Q: What is the target, and where does the binder sit?

A: It is a hydrolase. The site is mostly helical, with neighboring loops, and mixes aromatic, aliphatic and charged side chains.

Q: The target sequence is: MIIAVDFDGTIVEHRYPSIGKEKFFAFETLRALQKDGHQLVLWTYRDGHLLEEAVEYCRSKGVEFYAVNSSYPNEELEPGQSRKIHADLFIDDRIVFGFPGWGEIYQSINPDASSHGAMDYQKQYERAQSKSLNGLWSRFLIWTGLKEK

The starting design, a 68-residue minibinder, is: QPPASDAEMSRALLRFFRIYADDEDLLFRIPRDFAAEALEEDPDVTEEEARDFLREFRGALRIWEALQ

Computed backbone of the complex, before any changes:
Amino acid sequence: MIIAVDFDGTIVEHRYPSIGKEKFFAFETLRALQKDGHQLVLWTYRDGHLLEEAVEYCRSKGVEFYAVNSSYPNEELEPGQSRKIHADLFIDDRIVFGFPGWGEIYQSINPDASSHGAMDYQKQYERAQSKSLNGLWSRFLIWTGLKEK
Amino acid sequence: QPPASDAEMSRALLRFFRIYADDEDLLFRIPRDFAAEALEEDPDVTEEEARDFLREFRGALRIWEALQ
């Protein structure tokens, strides 16, 4: 698939114009999706040197995009052309049901027999407004003795 | 020590997978036991949140497996 991915608030914390801290398992998931044969498009509000910084930051994390703010490499936007890019899927933290987390995103893109049933969008929205999941991750890693410092 | 960043949490999770990759029983039991304990001991943790954690854990494991 061609997958459009937002940057600020999705890959990193939203600190525009600065680059925020990377989000939990964001780059691991993006690299896994590319290894699975998906093509990633960066679809971001950033422009000019701010866009170049975001692209290079992602490259430094092992992610090179198929296209950046375009539907395919080297596309030039013509007068009157639609500004919305062509992609099979859009990953963005600003969706109606809220951002479900990178682990859930991966499973939605690559479903298996065990990954089902639970698309209750009202509950997804409520969870996305809660910050409890990141708290559980931190507690888990401390509980195992693997999170330090 | 201050709380770790999300990047530090990602690295810690990758280390967990590397340590337990060859022991599927522990690999799945450890997060399940944690979720059960959190649900039992913390009134702010709901059954739904515990299930969401375990679903996210499975997703992260699949991501790690794809990167191997």
């Amino acid at each position: 698939m061609i997958i459009a991915v937002d940057f600020d608030g999705t890959i990193v914390e939203h600190r525009y114009p600065s680059i925020g801290k990377e989000k939990f398992f964001a780059f691991e998931t993006l690299r896994a999706l590319q290894k699975d044969g998906h093509q990633l498009v960066l679809w971001t509000y950033r422009d000019g040197h701010l866009l170049e910084e975001a692209v290079e930051y992602c490259r430094s994390k092992g992610v090179e995009f198929y296209a950046v703010n375009s539907s395919y490499p080297n596309e030039e936007l013509e007068p009157g052309q639609s500004r919305k890019i062509h992609a099979d899927l859009f990953i963005d933290d600003r969706i109606v049901f809220g951002f479900p987390g990178w682990g859930e995103i991966y499973q939605s893109i690559n479903p298996d027999a065990s990954s089902h049933g639970a698309m209750d969008y009202q509950k997804q929205y409520e969870r996305a407004q809660s910050k409890s999941l990141n708290g559980l991750w931190s507690r888990f890693l401390i509980w195992t003795g693997l999170k330090e410092k | 020590q201050p709380p770790a960043s999300d990047a530090e949490m990602s690295r810690a999770l990758l280390r967990f997978f590397r340590i337990y990759a060859d022991d599927e029983d522990l690999l799945f039991r450890i997060p399940r036991d944690f979720a059960a304990e959190a649900l039992e001991e913390d009134p702010d943790v709901t059954e739904e949140e515990a299930r969401d954690f375990l679903r996210e854990f499975r997703g992260a494991l699949r991501i790690w497996e794809a990167l191997q």

What evidence is there to go on?

A: Every structure and binding outcome here comes from computation, with nothing measured experimentally. Each candidate is compared with the parent sequence, meaning the best design so far.

Q: What does S10R do in the binder's first helix?

A: Predicted binding is weaker. Ser10 lies against the target's Phe24 and Phe25 and hydrogen-bonds to the Phe25 backbone. Arginine forms salt bridges with the target's Glu22 and Glu28 but gives up that bond, and binder residues 6, 7 and 9 each lose some packing. A small polar side chain seems to fit this loop better.

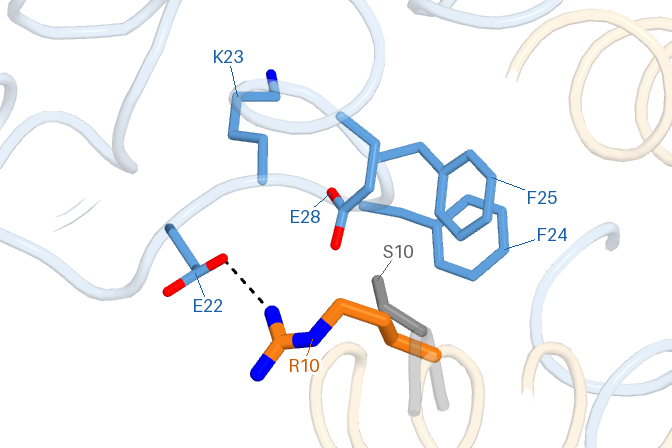
S10R near the target's Glu22, Phe24, Phe25 and Glu28, with the old side chain gray, the new one orange and target residues blue. Throughout, dashed lines are the polar contacts of just the one model drawn; the description keeps to bonds found in a majority of the models.

Q: And A60N, in the third helix?

A: Predicted affinity increases, so Asn60 joins the parent sequence. Both alanine and asparagine rest against the target's Phe25. The larger side chain may fill the space more snugly, but the contacts alone don't explain the gain.

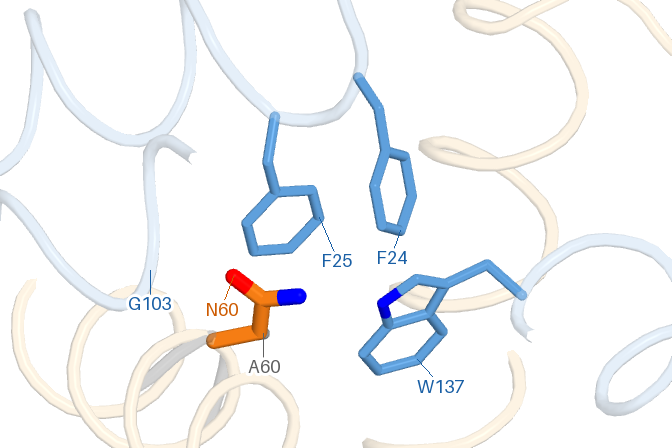
A60N beside the target's Phe24, Phe25 and Trp137.

Q: How does E8H compare?

A: Predicted binding is essentially unchanged, and Glu8 stays. Neither side chain makes steady contact with the target from this first-helix position, which probably explains the tolerance.

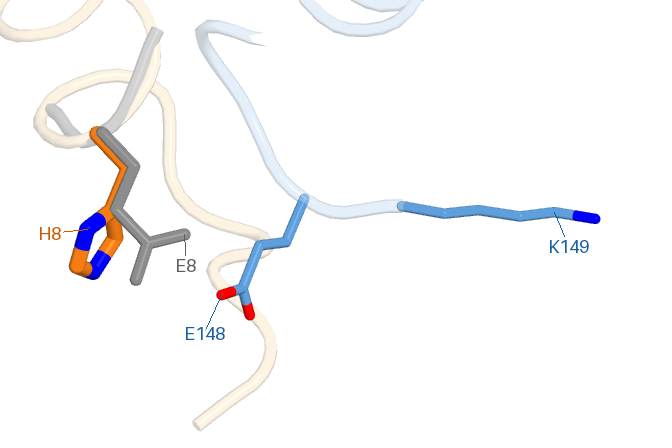
E8H with the target's Glu148 and Lys149.

Q: What about N60I?

A: It is disfavored by the calculation. Isoleucine keeps the contact with the target's Phe25 and adds Phe24 and Trp137. However, the binder's Ala7, Leu13 and Leu14 lose contact with the target's Glu22, Phe25 and Glu28, respectively. The branched side chain may nudge the first helix out of place.

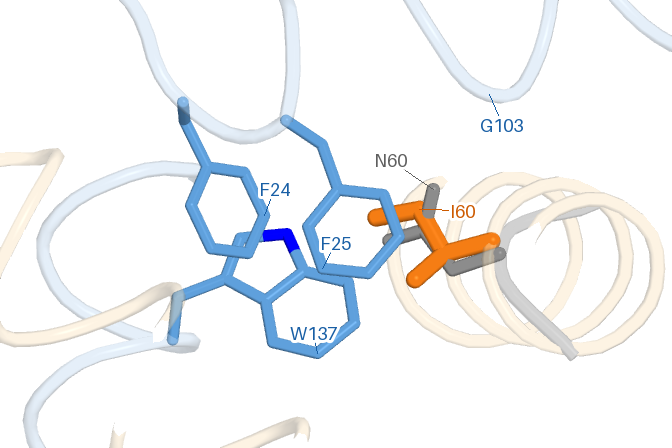
N60I among the target's Phe24, Phe25 and Trp137.

Q: What happens next door, with G59H?

A: Predicted binding is much weaker. The binder's Gly59 only grazes the target's Gly103, Tyr106 and Gln107, and with histidine no reliable bound arrangement emerges. The helix probably passes too close to the target to accommodate a ring.

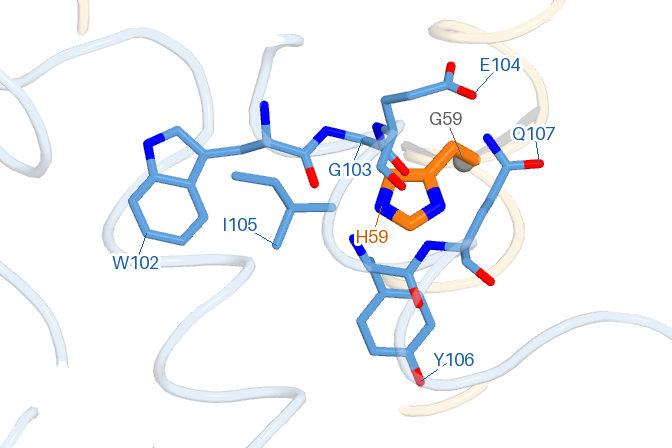
G59H, overlaid on the parent's pose, with the target's Gly103, Tyr106 and Gln107.

Q: Back in the first helix, how does D6M fare?

A: Predicted affinity decreases. Asp6 sits against the target's Lys23 and Phe24 and hydrogen-bonds to the Phe24 backbone. Methionine keeps the packing and reaches the target's Asn134, but cannot replace that bond. As at position 10, a polar link to this loop appears valuable.

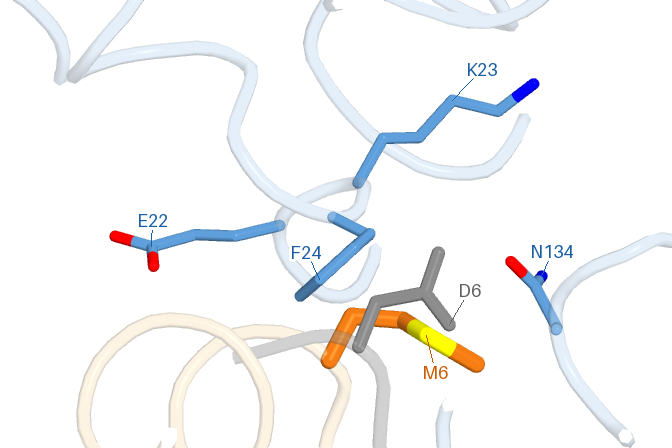
D6M near the target's Lys23, Phe24 and Asn134.

Q: And M9F, a turn further along?

A: The calculation disfavors it. Met9 nestles among the target's Phe24, Trp137, Ser138 and Leu141. Phenylalanine exchanges Trp137 for Lys147, and the binder's Glu37 loses its hydrogen bond to the target's Trp143. A flexible chain may follow this surface better than a rigid ring.

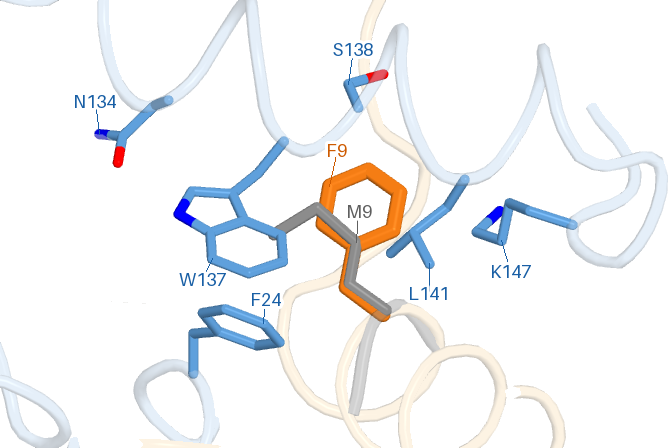
M9F with the target's Phe24, Trp137, Ser138, Leu141 and Lys147.

Q: What does L67H do at the end of the third helix?

A: Predicted affinity decreases sharply. Leu67 lies across the target's Glu28, Arg31 and Ala32, and its backbone hydrogen-bonds to Lys35. Histidine still touches Arg31 and bonds to the Glu28 backbone, but loses Ala32 and Lys35. The patch seems to suit a nonpolar group covering alanine and the carbon stretches of the charged side chains.

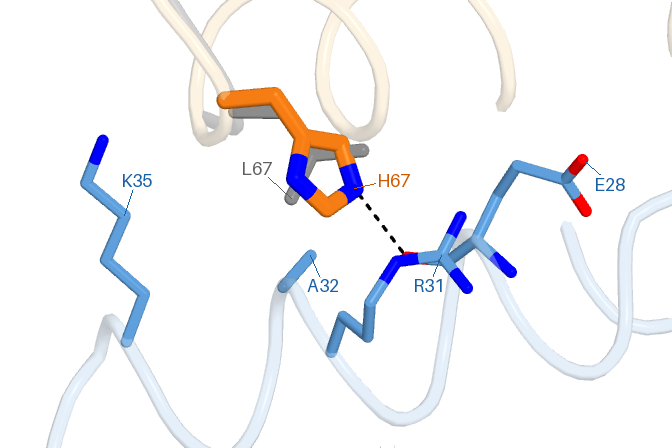
L67H against the target's Glu28, Arg31, Ala32 and Lys35.

Q: How about the neighboring swap, A66G?

A: It is strongly disfavored by the calculation. The backbone of the binder's Ala66 hydrogen-bonds to the target's Lys35, whereas glycine lacks this bond and merely brushes the target's Tyr106. Glycine's flexibility may loosen the end of the helix.

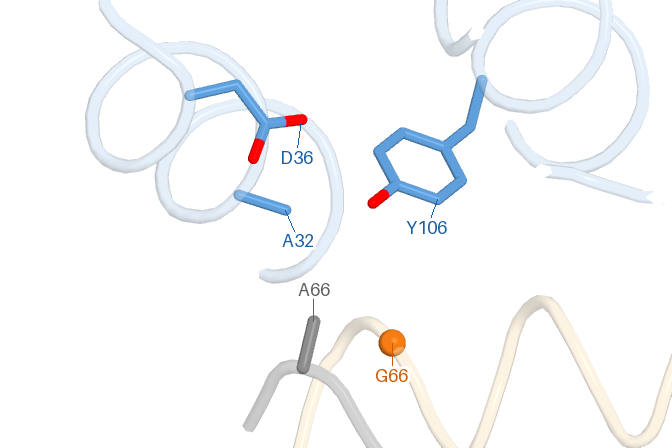
A66G with the target's Ala32, Asp36 and Tyr106.

Q: And A66V?

A: Predicted binding is weaker. Valine keeps the backbone bond and adds packing against the target's Ala32 and Lys35, but the binder's Leu67 loses its own bond to Lys35. The binder's Asp6 also comes near the target's like-charged Glu13. Valine suits helices less well than alanine, and its bulk may shift the fit.

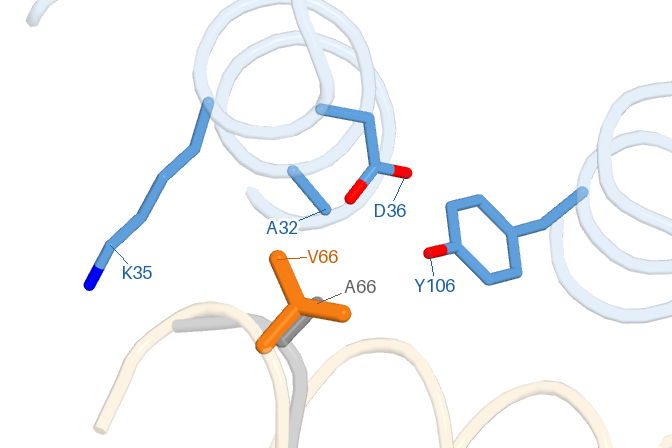
A66V beside the target's Ala32, Lys35 and Tyr106.

Q: What comes of A4L, in the binder's opening loop?

A: Predicted binding is stronger, and Leu4 is carried forward. Ala4 hardly reaches the target's Ser138. Leucine settles against the target's Leu141, Ile142 and Lys147, while its backbone hydrogen-bonds to Ser138. Covering this hydrophobic surface apparently outweighs losing the bond between the binder's Glu37 and the target's Trp143.

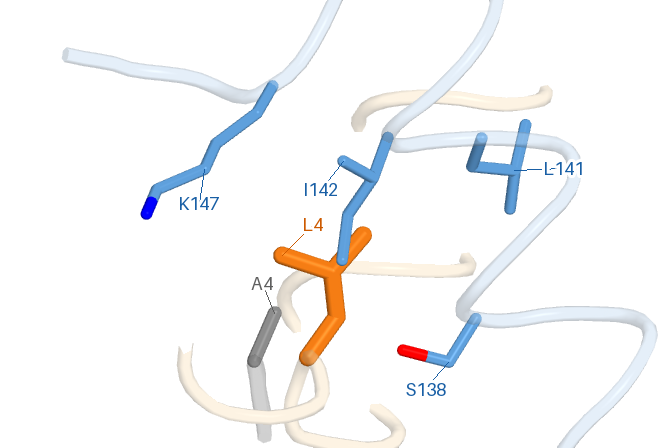
A4L with the target's Ser138, Leu141, Ile142 and Lys147.

Q: What about E56P, within the third helix?

A: Predicted affinity decreases greatly. In the parent sequence, Glu56 both packs against and hydrogen-bonds to the target's Trp137. Proline does neither, only skimming the target's Arg127. The binder shifts, and its Leu4 loses much of its hold. Proline lacks a backbone NH, so it may also distort the helix.

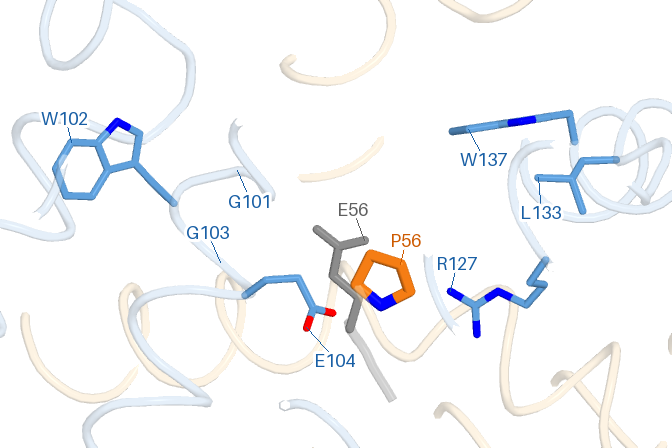
E56P near the target's Gly103, Arg127 and Trp137.

Q: How does L67E turn out?

A: Predicted binding is far weaker. Leucine's contacts with the target's Glu28, Arg31 and Ala32 give way to a complex too uncertain to interpret. Glutamate could in principle pair with Arg31 or Lys35, but would also sit near Glu28. Together with histidine, it suggests a need for nonpolar cover.

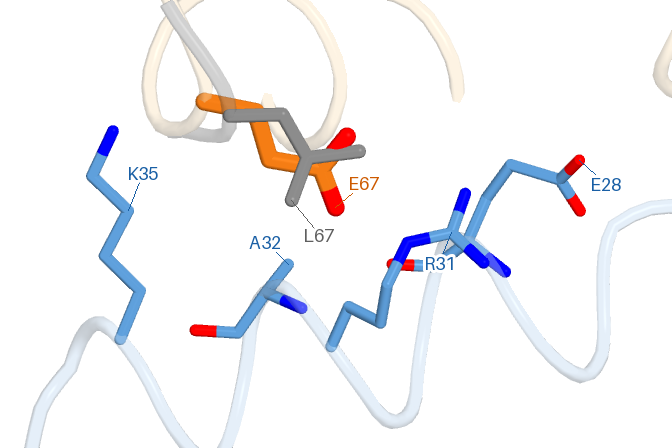
L67E, overlaid on the parent's pose, with the target's Glu28, Arg31, Ala32 and Lys35.

Q: And the charge reversal E56K?

A: The calculation heavily disfavors it, finding no dependable placement for the binder. Glutamate can accept a hydrogen bond from the ring NH of the target's Trp137, while the lysine side chain, like proline's, cannot. That shared loss is a plausible cause.

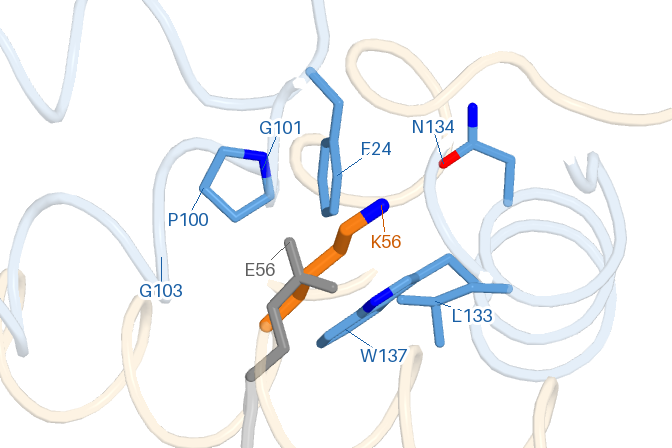
E56K, overlaid on the parent's pose, with the target's Gly103, Leu133 and Trp137.

Q: What does A12I do in the first helix?

A: Predicted affinity increases, and Ile12 enters the parent sequence. Alanine touches the target's Leu141, and isoleucine extends to Leu146 and Lys147 as well. The binder's Arg11, Arg15 and Ala66 lose some packing, but the fuller hydrophobic cover beside its Leu4 seems to be worth more.

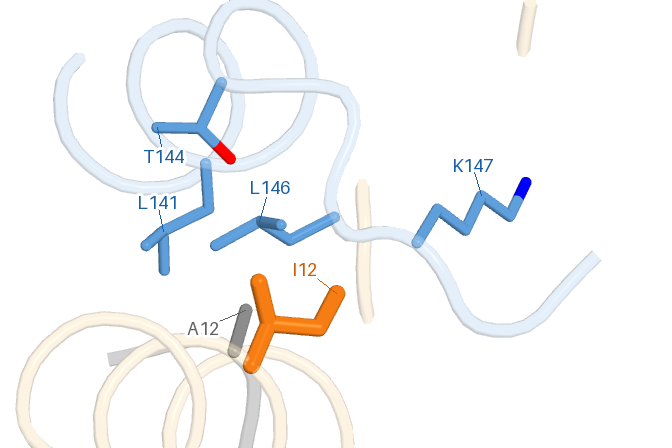
A12I against the target's Leu141, Leu146 and Lys147.

Q: How does A66L fare?

A: Predicted binding is much weaker. The binder's Ala66 has its backbone bond to the target's Lys35, but leucine yields no trustworthy pose to compare. Since leucine suits helices, crowding is the likelier explanation. With the glycine and valine candidates, this suggests a position needing a small helix former.

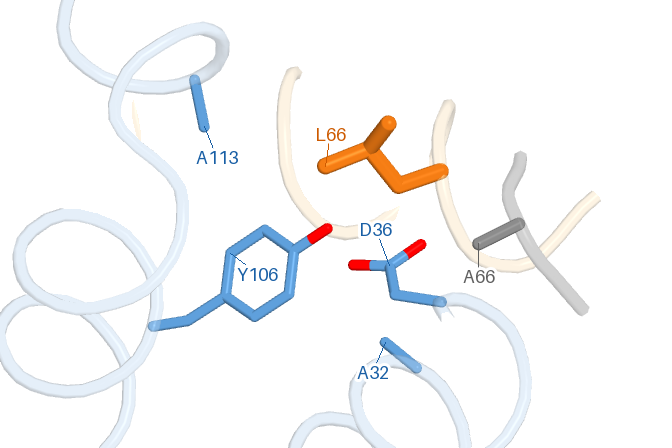
A66L near the target's Ala32, Asp36 and Tyr106.

Q: Which design comes out best overall?

A: The one carrying A4L+A12I+A60N. Its predicted binding is far stronger than the starting design's, and its interface is modelled with confidence.

Its sequence is: QPPLSDAEMSRILLRFFRIYADDEDLLFRIPRDFAAEALEEDPDVTEEEARDFLREFRGNLRIWEALQ

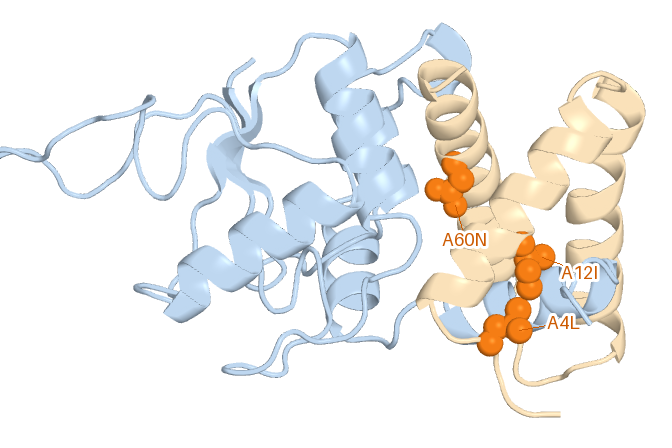
The final complex, with the target pale blue, the binder pale orange and side chains that differ from the start as orange spheres.

Q: So what does this target want from a binder?

A: The predictions favor aliphatic side chains at binder positions 4 and 12, covering the target's Leu141, Ile142 and Leu146, with flexible Met9 alongside and Leu67 over the target's Ala32. The binder's Leu13, Phe16, Phe34, Phe53 and Phe57 also line the hydrophobic face around the target's Trp137 and Phe140, though no swap tests them.

Among polar binder residues, the predictions favor Asp6 and Ser10 for bonding to the backbone of the target's Phe24 and Phe25, Glu56 for its Trp137, and Asn60 beside its Phe25. They favor keeping the binder's Gly59 and Ala66 small. The swaps they disfavor add bulk at tight spots, put polar groups at 67, introduce proline or glycine into the third helix, or trade an existing hydrogen bond for extra contacts.